Engineer: The target is a DNA-binding MarR family transcriptional regulator from Actinopolyspora.

Target sequence: MTGTANVPDGVETSARRWREQRPDLDVSPLAVTGGLATASRRIEERLRVVLNEHGLNGWEFDVLATLRTNGEPYEMCPGTIGGHLSVSNSTMTNRINRLESSGLVERHFSPQNRRIIIVRLTERGFEVADRAMSSYLAESKNAIGALSSAEVDQLCGLLRKLNAGVPTTAD

Starting binder: MFSEFSLLFAALQDRFREQGGDPEIYMDFSNELGSIVRRVREERGVDAAIRVFEELAEEFLREHR

A model of the two together, with the target as the first chain:
């Protein structure tokens, strides 16, 4: 065993066992689908830990990042945030309440339309979002650190093909 | 964290801004589109929701050019 590699062995073991029970089936896709699922889970776990070190869970970071990347003044109305993040208005209201209680966002009436509530990063929220993103990217780099630059480029290309579906050259 | 829909909405917002779109119009549309997409995802799955997003987003951009 080469280190703590218990998960890659599990995928290969499962494929081998199925091949033995059903030699009529092509089990070779399991290496890819199982390997990808395993890598994804491990990377997500690492990134969650990093966000937690900044006092953030996943949805907290998602809201802050949405505001941060919207550009100055780093604001958005709750309905738009909810649209971007695929959450209901009631869920978004609850999330904004909790972020405001933590001092990371604040509400204002829009000066252009006083019927509109806008949500804006506080100075602390801006700083937390930037630090968390920096750590997130550093850990993302570490998580793929076993790959050379050429292998990263190849993998990005392969992932792009998988995420777009199998390209149909004649369909 | 970086969901496919958040990336799609960000791209839509950027395209609307580039054509000179009014942020208040985007605000109203994005809230409505988000509700539709979330419901379609729950009822018919993520692929159907992406298709609905793309169709409504392209119509929105064309109508507000």
């Amino acid at each position: 065993m080469t280190g703590t590699a218990n998960v890659p062995d599990g995928v290969e073991t499962s494929a081998r066992r199925w091949r033995e029970q059903r030699p009529d089936l092509d089990v070779s896709p399991l290496a890819v689908t199982g390997g990808l699922a395993t890598a994804s889970r491990r990377i997500e776990e690492r990134l969650r830990v990093v966000l937690n070190e900044h006092g953030l869970n996943g949805w907290e970071f998602d809201v802050l990042a949405t505001l941060r990347t919207n550009g100055e003044p780093y604001e958005m109305c709750p309905g738009t945030i909810g649209g971007h993040l695929s959450v209901s208005n009631s869920t978004m209201t609850n999330r904004i309440n909790r972020l405001e209680s933590s001092g990371l966002v604040e509400r204002h009436f829009s000066p252009q339309n006083r019927r509109i509530i806008i949500v804006r990063l506080t100075e602390r929220g801006f700083e937390v979002a930037d630090r968390a993103m920096s750590s997130y990217l550093a850990e993302s780099k570490n998580a793929i650190g076993a790959l050379s630059s050429a292998e990263v480029d190849q993998l990005c290309g392969l992932l792009r093909k998988l995420n777009a579906g199998v390209p149909t050259t004649a369909d | 964290m970086f969901s496919e829909f958040s990336l799609l909405f960000a791209a839509l917002q950027d395209r609307f801004r580039e054509q000179g779109g009014d942020p208040e119009i985007y605000m109203d549309f994005s809230n409505e589109l988000g509700s539709i997409v979330r419901r379609v995802r729950e009822e018919r799955g993520v692929d159907a929701a992406i298709r609905v997003f793309e169709e409504l987003a392209e119509e929105f951009l064309r109508e507000h050019r």

Analyst: All structures and binding outcomes here are computed predictions, with no experimental measurements behind them.

Engineer: Will the target be bound less tightly with threonine in place of the binder's Tyr26?

Analyst: Yes, far less tightly, by prediction. Tyr26 rests against target Thr80 and hydrogen-bonds to target His84, and the mutant has no reliable docking position. Threonine is probably too short to bridge them.

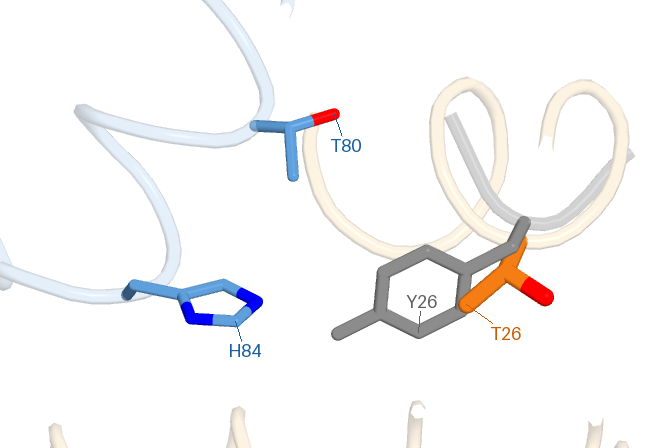
Threonine (orange) in place of Tyr26 (gray), overlaid on the earlier design's pose, with target Thr80 and His84 in blue. Each close-up shows one of several predicted models, with close polar atoms joined by dashes; the text counts only contacts that most of the models share.

Engineer: Is histidine in place of Ala10 an upgrade over the starting binder?

Analyst: Yes, a predicted upgrade, and it carries forward. Alanine only grazes target His84, whereas the larger histidine lies against it. The binder also shifts, gaining contacts through Met1 and Ser3 but losing hydrogen bonds from Ser6, Arg17 and Tyr26, so the new packing may be only part of the reason.

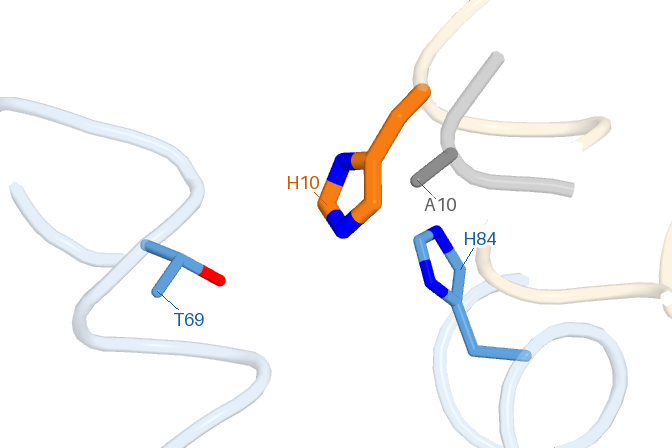
Histidine in place of Ala10, with target Thr69 and His84.

Engineer: I need to at least match the best design so far. Does glutamate in place of Asn31 clear that bar?

Analyst: No, it is predicted to fall far short. Asn31, on the binder's second helix, touches target Cys77 and hydrogen-bonds to the Gly79 backbone, while its own backbone bonds to target Thr80. The mutant cannot be placed confidently, suggesting that this spot needs a short, neutral amide.

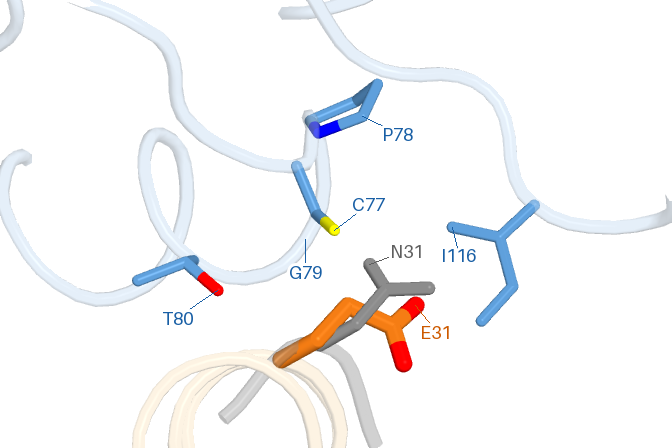
Glutamate in place of Asn31, with target Cys77, Gly79 and Thr80.

Engineer: Will phenylalanine in place of the binder's Met27 weaken binding?

Analyst: Yes, predicted binding is far weaker. Met27 fits against target Cys77 and Ile118, and no convincing complex emerges with phenylalanine. A flexible, unbranched chain may settle where a rigid ring cannot.

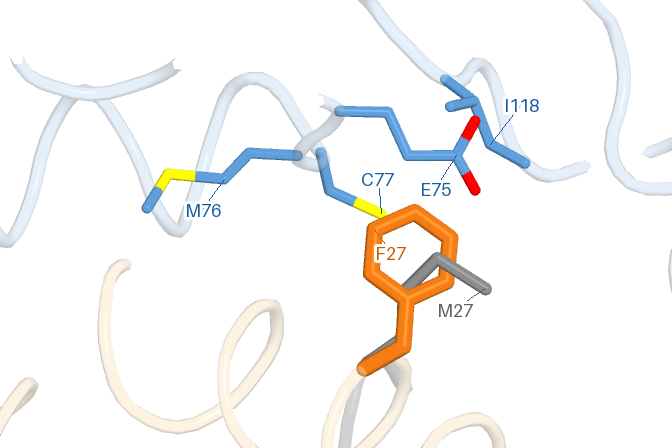
Phenylalanine in place of Met27, with target Glu75, Cys77 and Ile118.

Engineer: Is tyrosine in place of Asp47, on the binder's third helix, an upgrade?

Analyst: No, it's a predicted downgrade. Asp47 has no lasting contact, while tyrosine reaches target Val166. The binder shifts and regains some hydrogen bonds, but Ser6 loses its packing against target His84, and Phe9 against target Thr80. The new contact may cost a better fit elsewhere.

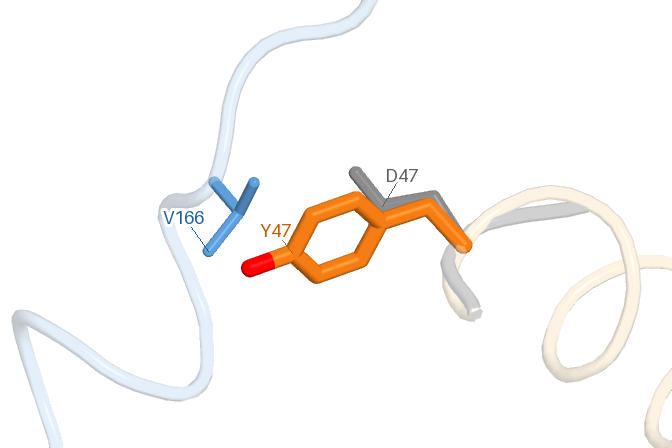
Tyrosine in place of Asp47, with target Val166 and the old binder overlaid on the new pose.

Engineer: Does the mutant with asparagine in place of Arg38 measure up to the best design so far?

Analyst: Yes, it is predicted to surpass it, and the mutation stays. Arg38 lies against target Val87 and Ser88 and hydrogen-bonds to the Val87 backbone. Asparagine keeps that bond, adds one to the target's Gly82 backbone and touches Ser86, so a compact amide seems to suit this exposed backbone. Binder Ser35 also gains a bond to target Asn89, and binder Arg41 moves its bond to the backbone of target Ser86.

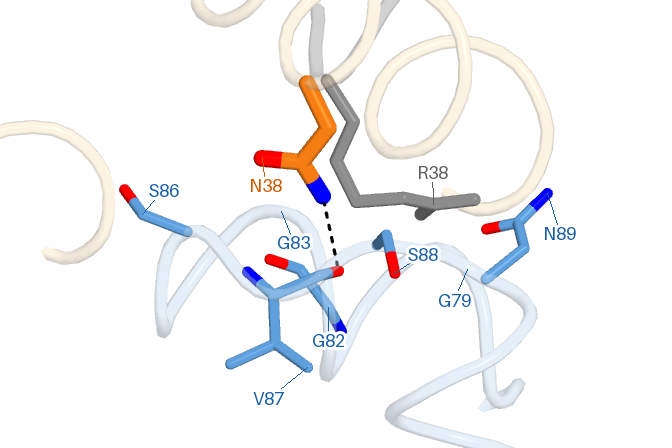
Asparagine in place of Arg38, with target Gly82, Ser86, Val87 and Ser88.

Engineer: Will the target be held less tightly with tyrosine in place of Asn31?

Analyst: Yes, much less tightly in the model. Asparagine's contacts with target Cys77, Gly79 and Thr80 give way to an uncertain placement. Tyrosine can donate a hydrogen bond, but is probably too bulky this close to the target backbone.

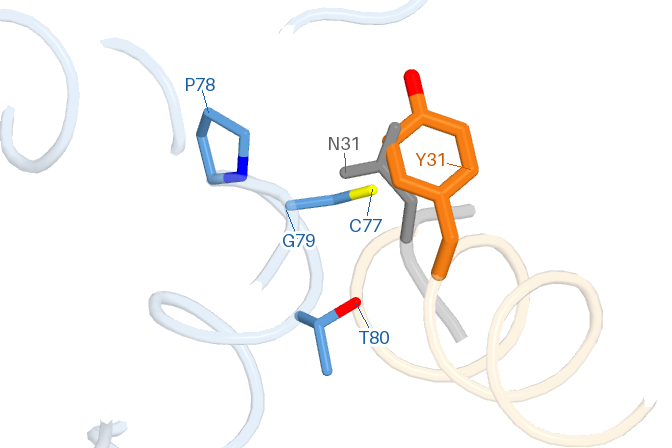
Tyrosine in place of Asn31, with target Cys77 through Thr80.

Engineer: Take alanine in place of Glu4, leucine in place of Met27, phenylalanine in place of Asn31 and glutamine in place of Ser35. Is that an upgrade?

Analyst: No, it's a large predicted downgrade, without a dependable bound arrangement. Glu4 has no stable contact, but the others meet the target around Cys77, Gly79, Asn89 and Ile118. Losing Asn31 is a plausible cause, though these mutations cannot be separated.

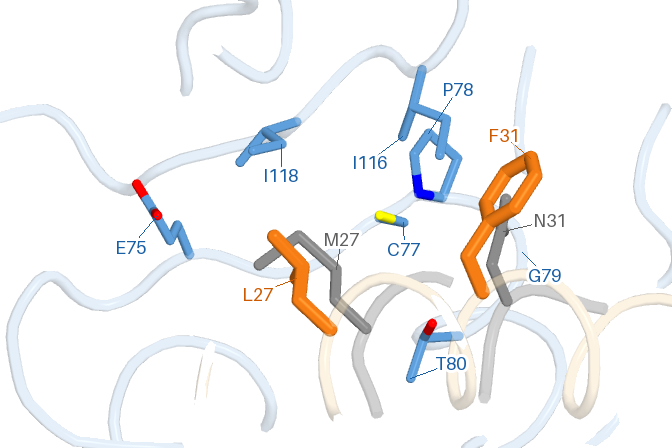
Phenylalanine in place of Asn31 and leucine in place of Met27, with target Cys77, Gly79, Thr80 and Ile118.

Engineer: Does alanine in place of Ser6 meet the standard of the best design so far?

Analyst: Yes, it roughly matches it in the predictions, but is not kept. Both residues nestle against target His84, and a bond between backbones replaces serine's hydrogen bond, so the hydroxyl looks dispensable. Binder Met27 gains contact with target Glu75, while binder His10 loses its packing against target His84.

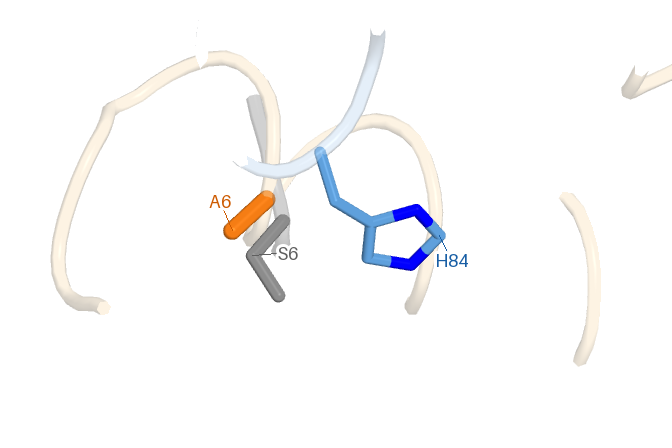
Alanine in place of Ser6, with target His84.

Engineer: Will binding loosen with isoleucine in place of Phe9, tyrosine in place of Met27, threonine in place of Ser30 and lysine in place of Arg41?

Analyst: Yes, it is expected to loosen greatly. Among the original contacts, Phe9 and Ser30 meet target Thr80, Met27 meets target Cys77, and Arg41 bonds to target Ser86. The mutant has no trustworthy pose, and no single mutation can take the blame.

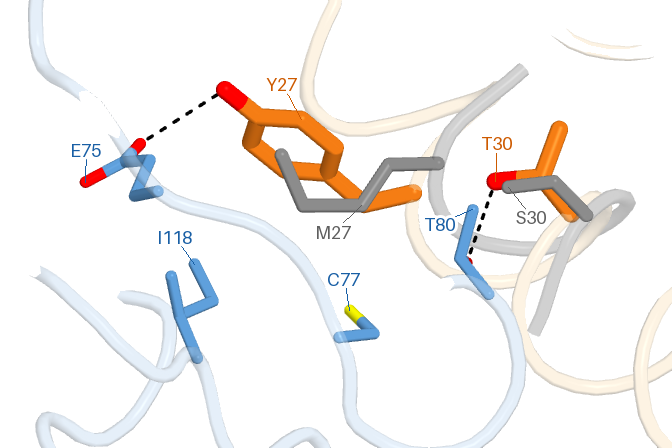
Tyrosine in place of Met27 and threonine in place of Ser30, with target Cys77, Thr80 and Ile118.

Engineer: Is aspartate in place of the binder's Glu42 an upgrade?

Analyst: No, it's a predicted sideways move, so Glu42 stays. Glutamate only brushes target Ser88, and the shorter aspartate makes no regular contact, so there seems little to lose. Binder Arg41 drops its bond to target Ser86, while binder Met27 picks up target Glu75.

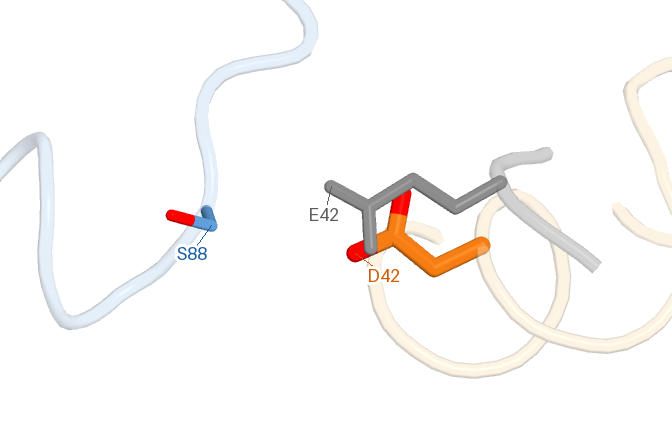
Aspartate in place of Glu42, with target Ser88.

Engineer: Consider threonine in place of Ser6, serine in place of Asn31, aspartate in place of Asn38 and glutamine in place of Asp47. Does that mutant clear the bar?

Analyst: No, it falls far short in the predictions, with no clear binding position. Both asparagines normally bond to target backbone. Serine may not reach, and aspartate cannot donate to a backbone carbonyl, but the individual effects are unresolved.

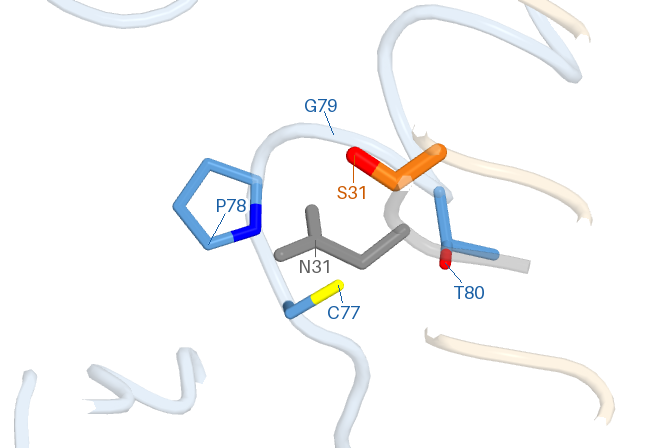
Serine in place of Asn31, with target Cys77 through Thr80.

Engineer: Will the target be bound less tightly with arginine in place of Phe9?

Analyst: Yes, computed binding is far weaker. Phe9, on the binder's first helix, covers target Thr80, Gly83 and His84, and with arginine the docking becomes unreliable. A flat, nonpolar ring probably suits the surface over that glycine better than a flexible, charged chain.

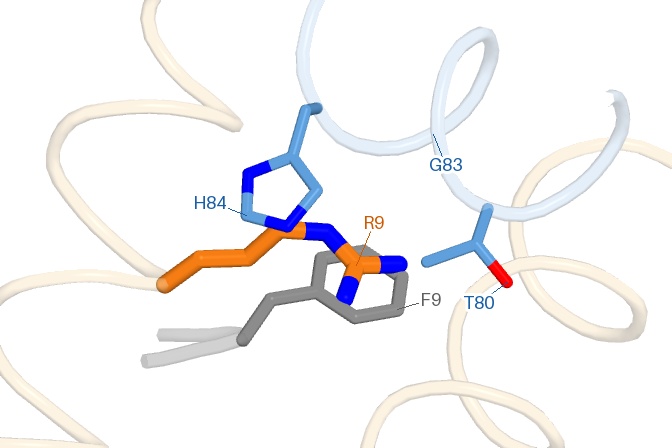
Arginine in place of Phe9, with target Thr80, Gly83 and His84.

Engineer: Is it an upgrade to put threonine in place of Ser3, alanine in place of Ser6, glutamate in place of Asp28 and asparagine in place of Ser35?

Analyst: Yes, a predicted upgrade, and all four carry forward. Thr3 keeps the bond to the target's His84 backbone and adds packing against Leu85. Ala6 bonds to target His84 backbone to backbone, while Glu28 and Asn35 preserve contacts with target Ile116 and Asn89, respectively. Binder His10 and Asn38 lose some packing. Ala6 alone changes little, and the gain cannot be assigned to any one mutation.

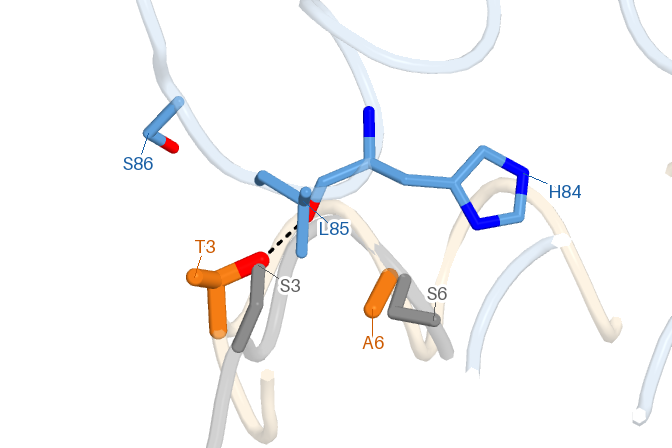
Threonine in place of Ser3 and alanine in place of Ser6, with target His84, Leu85 and Ser86.

Engineer: With tyrosine in place of Phe5, glutamine in place of Asn31, phenylalanine in place of Asn38 and asparagine in place of Asp47, does the binder match the best design so far?

Analyst: No, it is predicted to fall far short. Gln31 retains asparagine's contacts, Tyr5 settles against target Ser86, and Asn47 reaches target Asp171. Phe38 lies along target Ser86 through Ser88 but forfeits the bonds to the Gly82 and Val87 backbone. That loss may matter, though the contacts do not fully explain so large a drop.

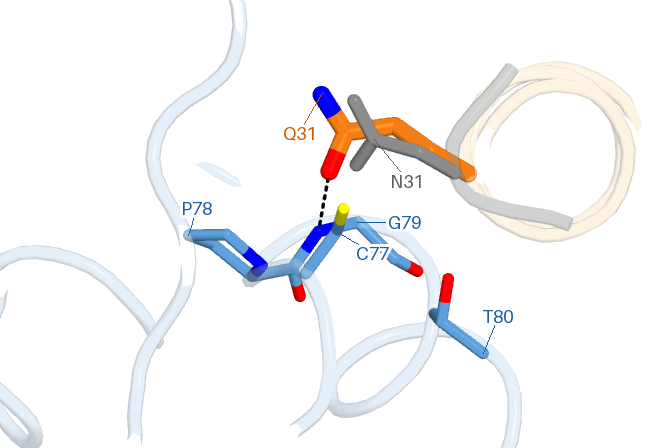
Glutamine in place of Asn31, with target Cys77 through Thr80.

Engineer: Will arginine in place of the binder's Glu24 loosen its hold?

Analyst: No, modelled binding is about equally tight, and Glu24 stays. Either side chain leans against target Gln112, suggesting that charge matters little there.

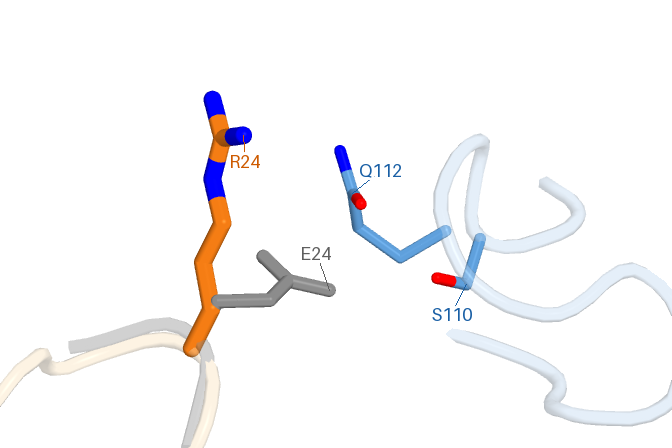
Arginine in place of Glu24, with target Ser110 and Gln112.

Engineer: Is proline in place of the binder's Met1 an upgrade?

Analyst: No, it's a sideways move by prediction, and Met1 stays. Methionine contacts target Phe61, Asp62 and Tyr136, whereas proline only skims target Asp62 and Leu85. Packing at this end of the chain apparently contributes little.

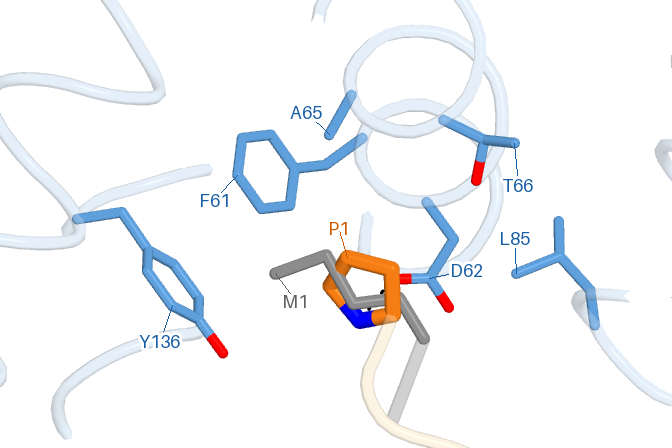
Proline in place of Met1, with target Phe61, Asp62, Leu85 and Tyr136.

Engineer: Which design is best overall?

Analyst: The one carrying Thr3, Ala6, His10, Glu28, Asn35 and Asn38. Its predicted binding is far better than the starting binder's, and its interface is confidently modelled.

Its sequence is: MFTEFALLFHALQDRFREQGGDPEIYMEFSNELGNIVNRVREERGVDAAIRVFEELAEEFLREHR

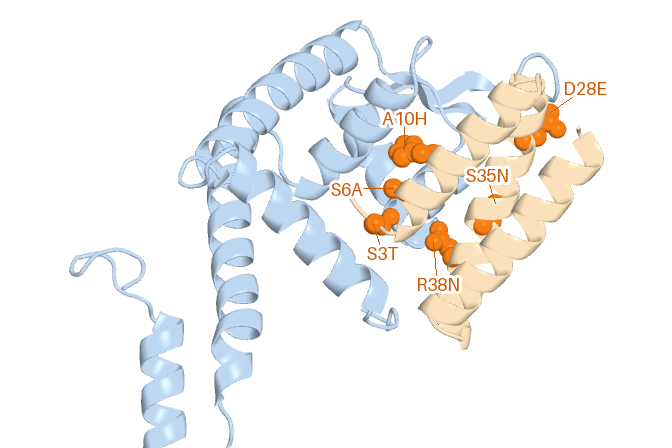
The whole final complex, with the target pale blue, the binder pale orange and side chains that differ from the start as orange spheres.

Engineer: What does this target want from a binder?

Analyst: The predictions favor two helices fitted closely around the target's Cys77 to Asn89 stretch. On the binder, they favor an aromatic ring at position 9, flexible methionine at 27, and short, neutral amides at 31 and 38 that hydrogen-bond to target backbone. Serine or alanine suits position 6, and histidine is preferred to alanine at 10. Tyrosine is preferred to threonine at 26 in the starting binder, although it is not among the final contacts.

Positions 1, 24 and 42 tolerate the replacements tried. The predictions argue against arginine at 9, rings at 27, charge or bulk at 31, and reaching for extra contacts from 47 at the expense of the central fit.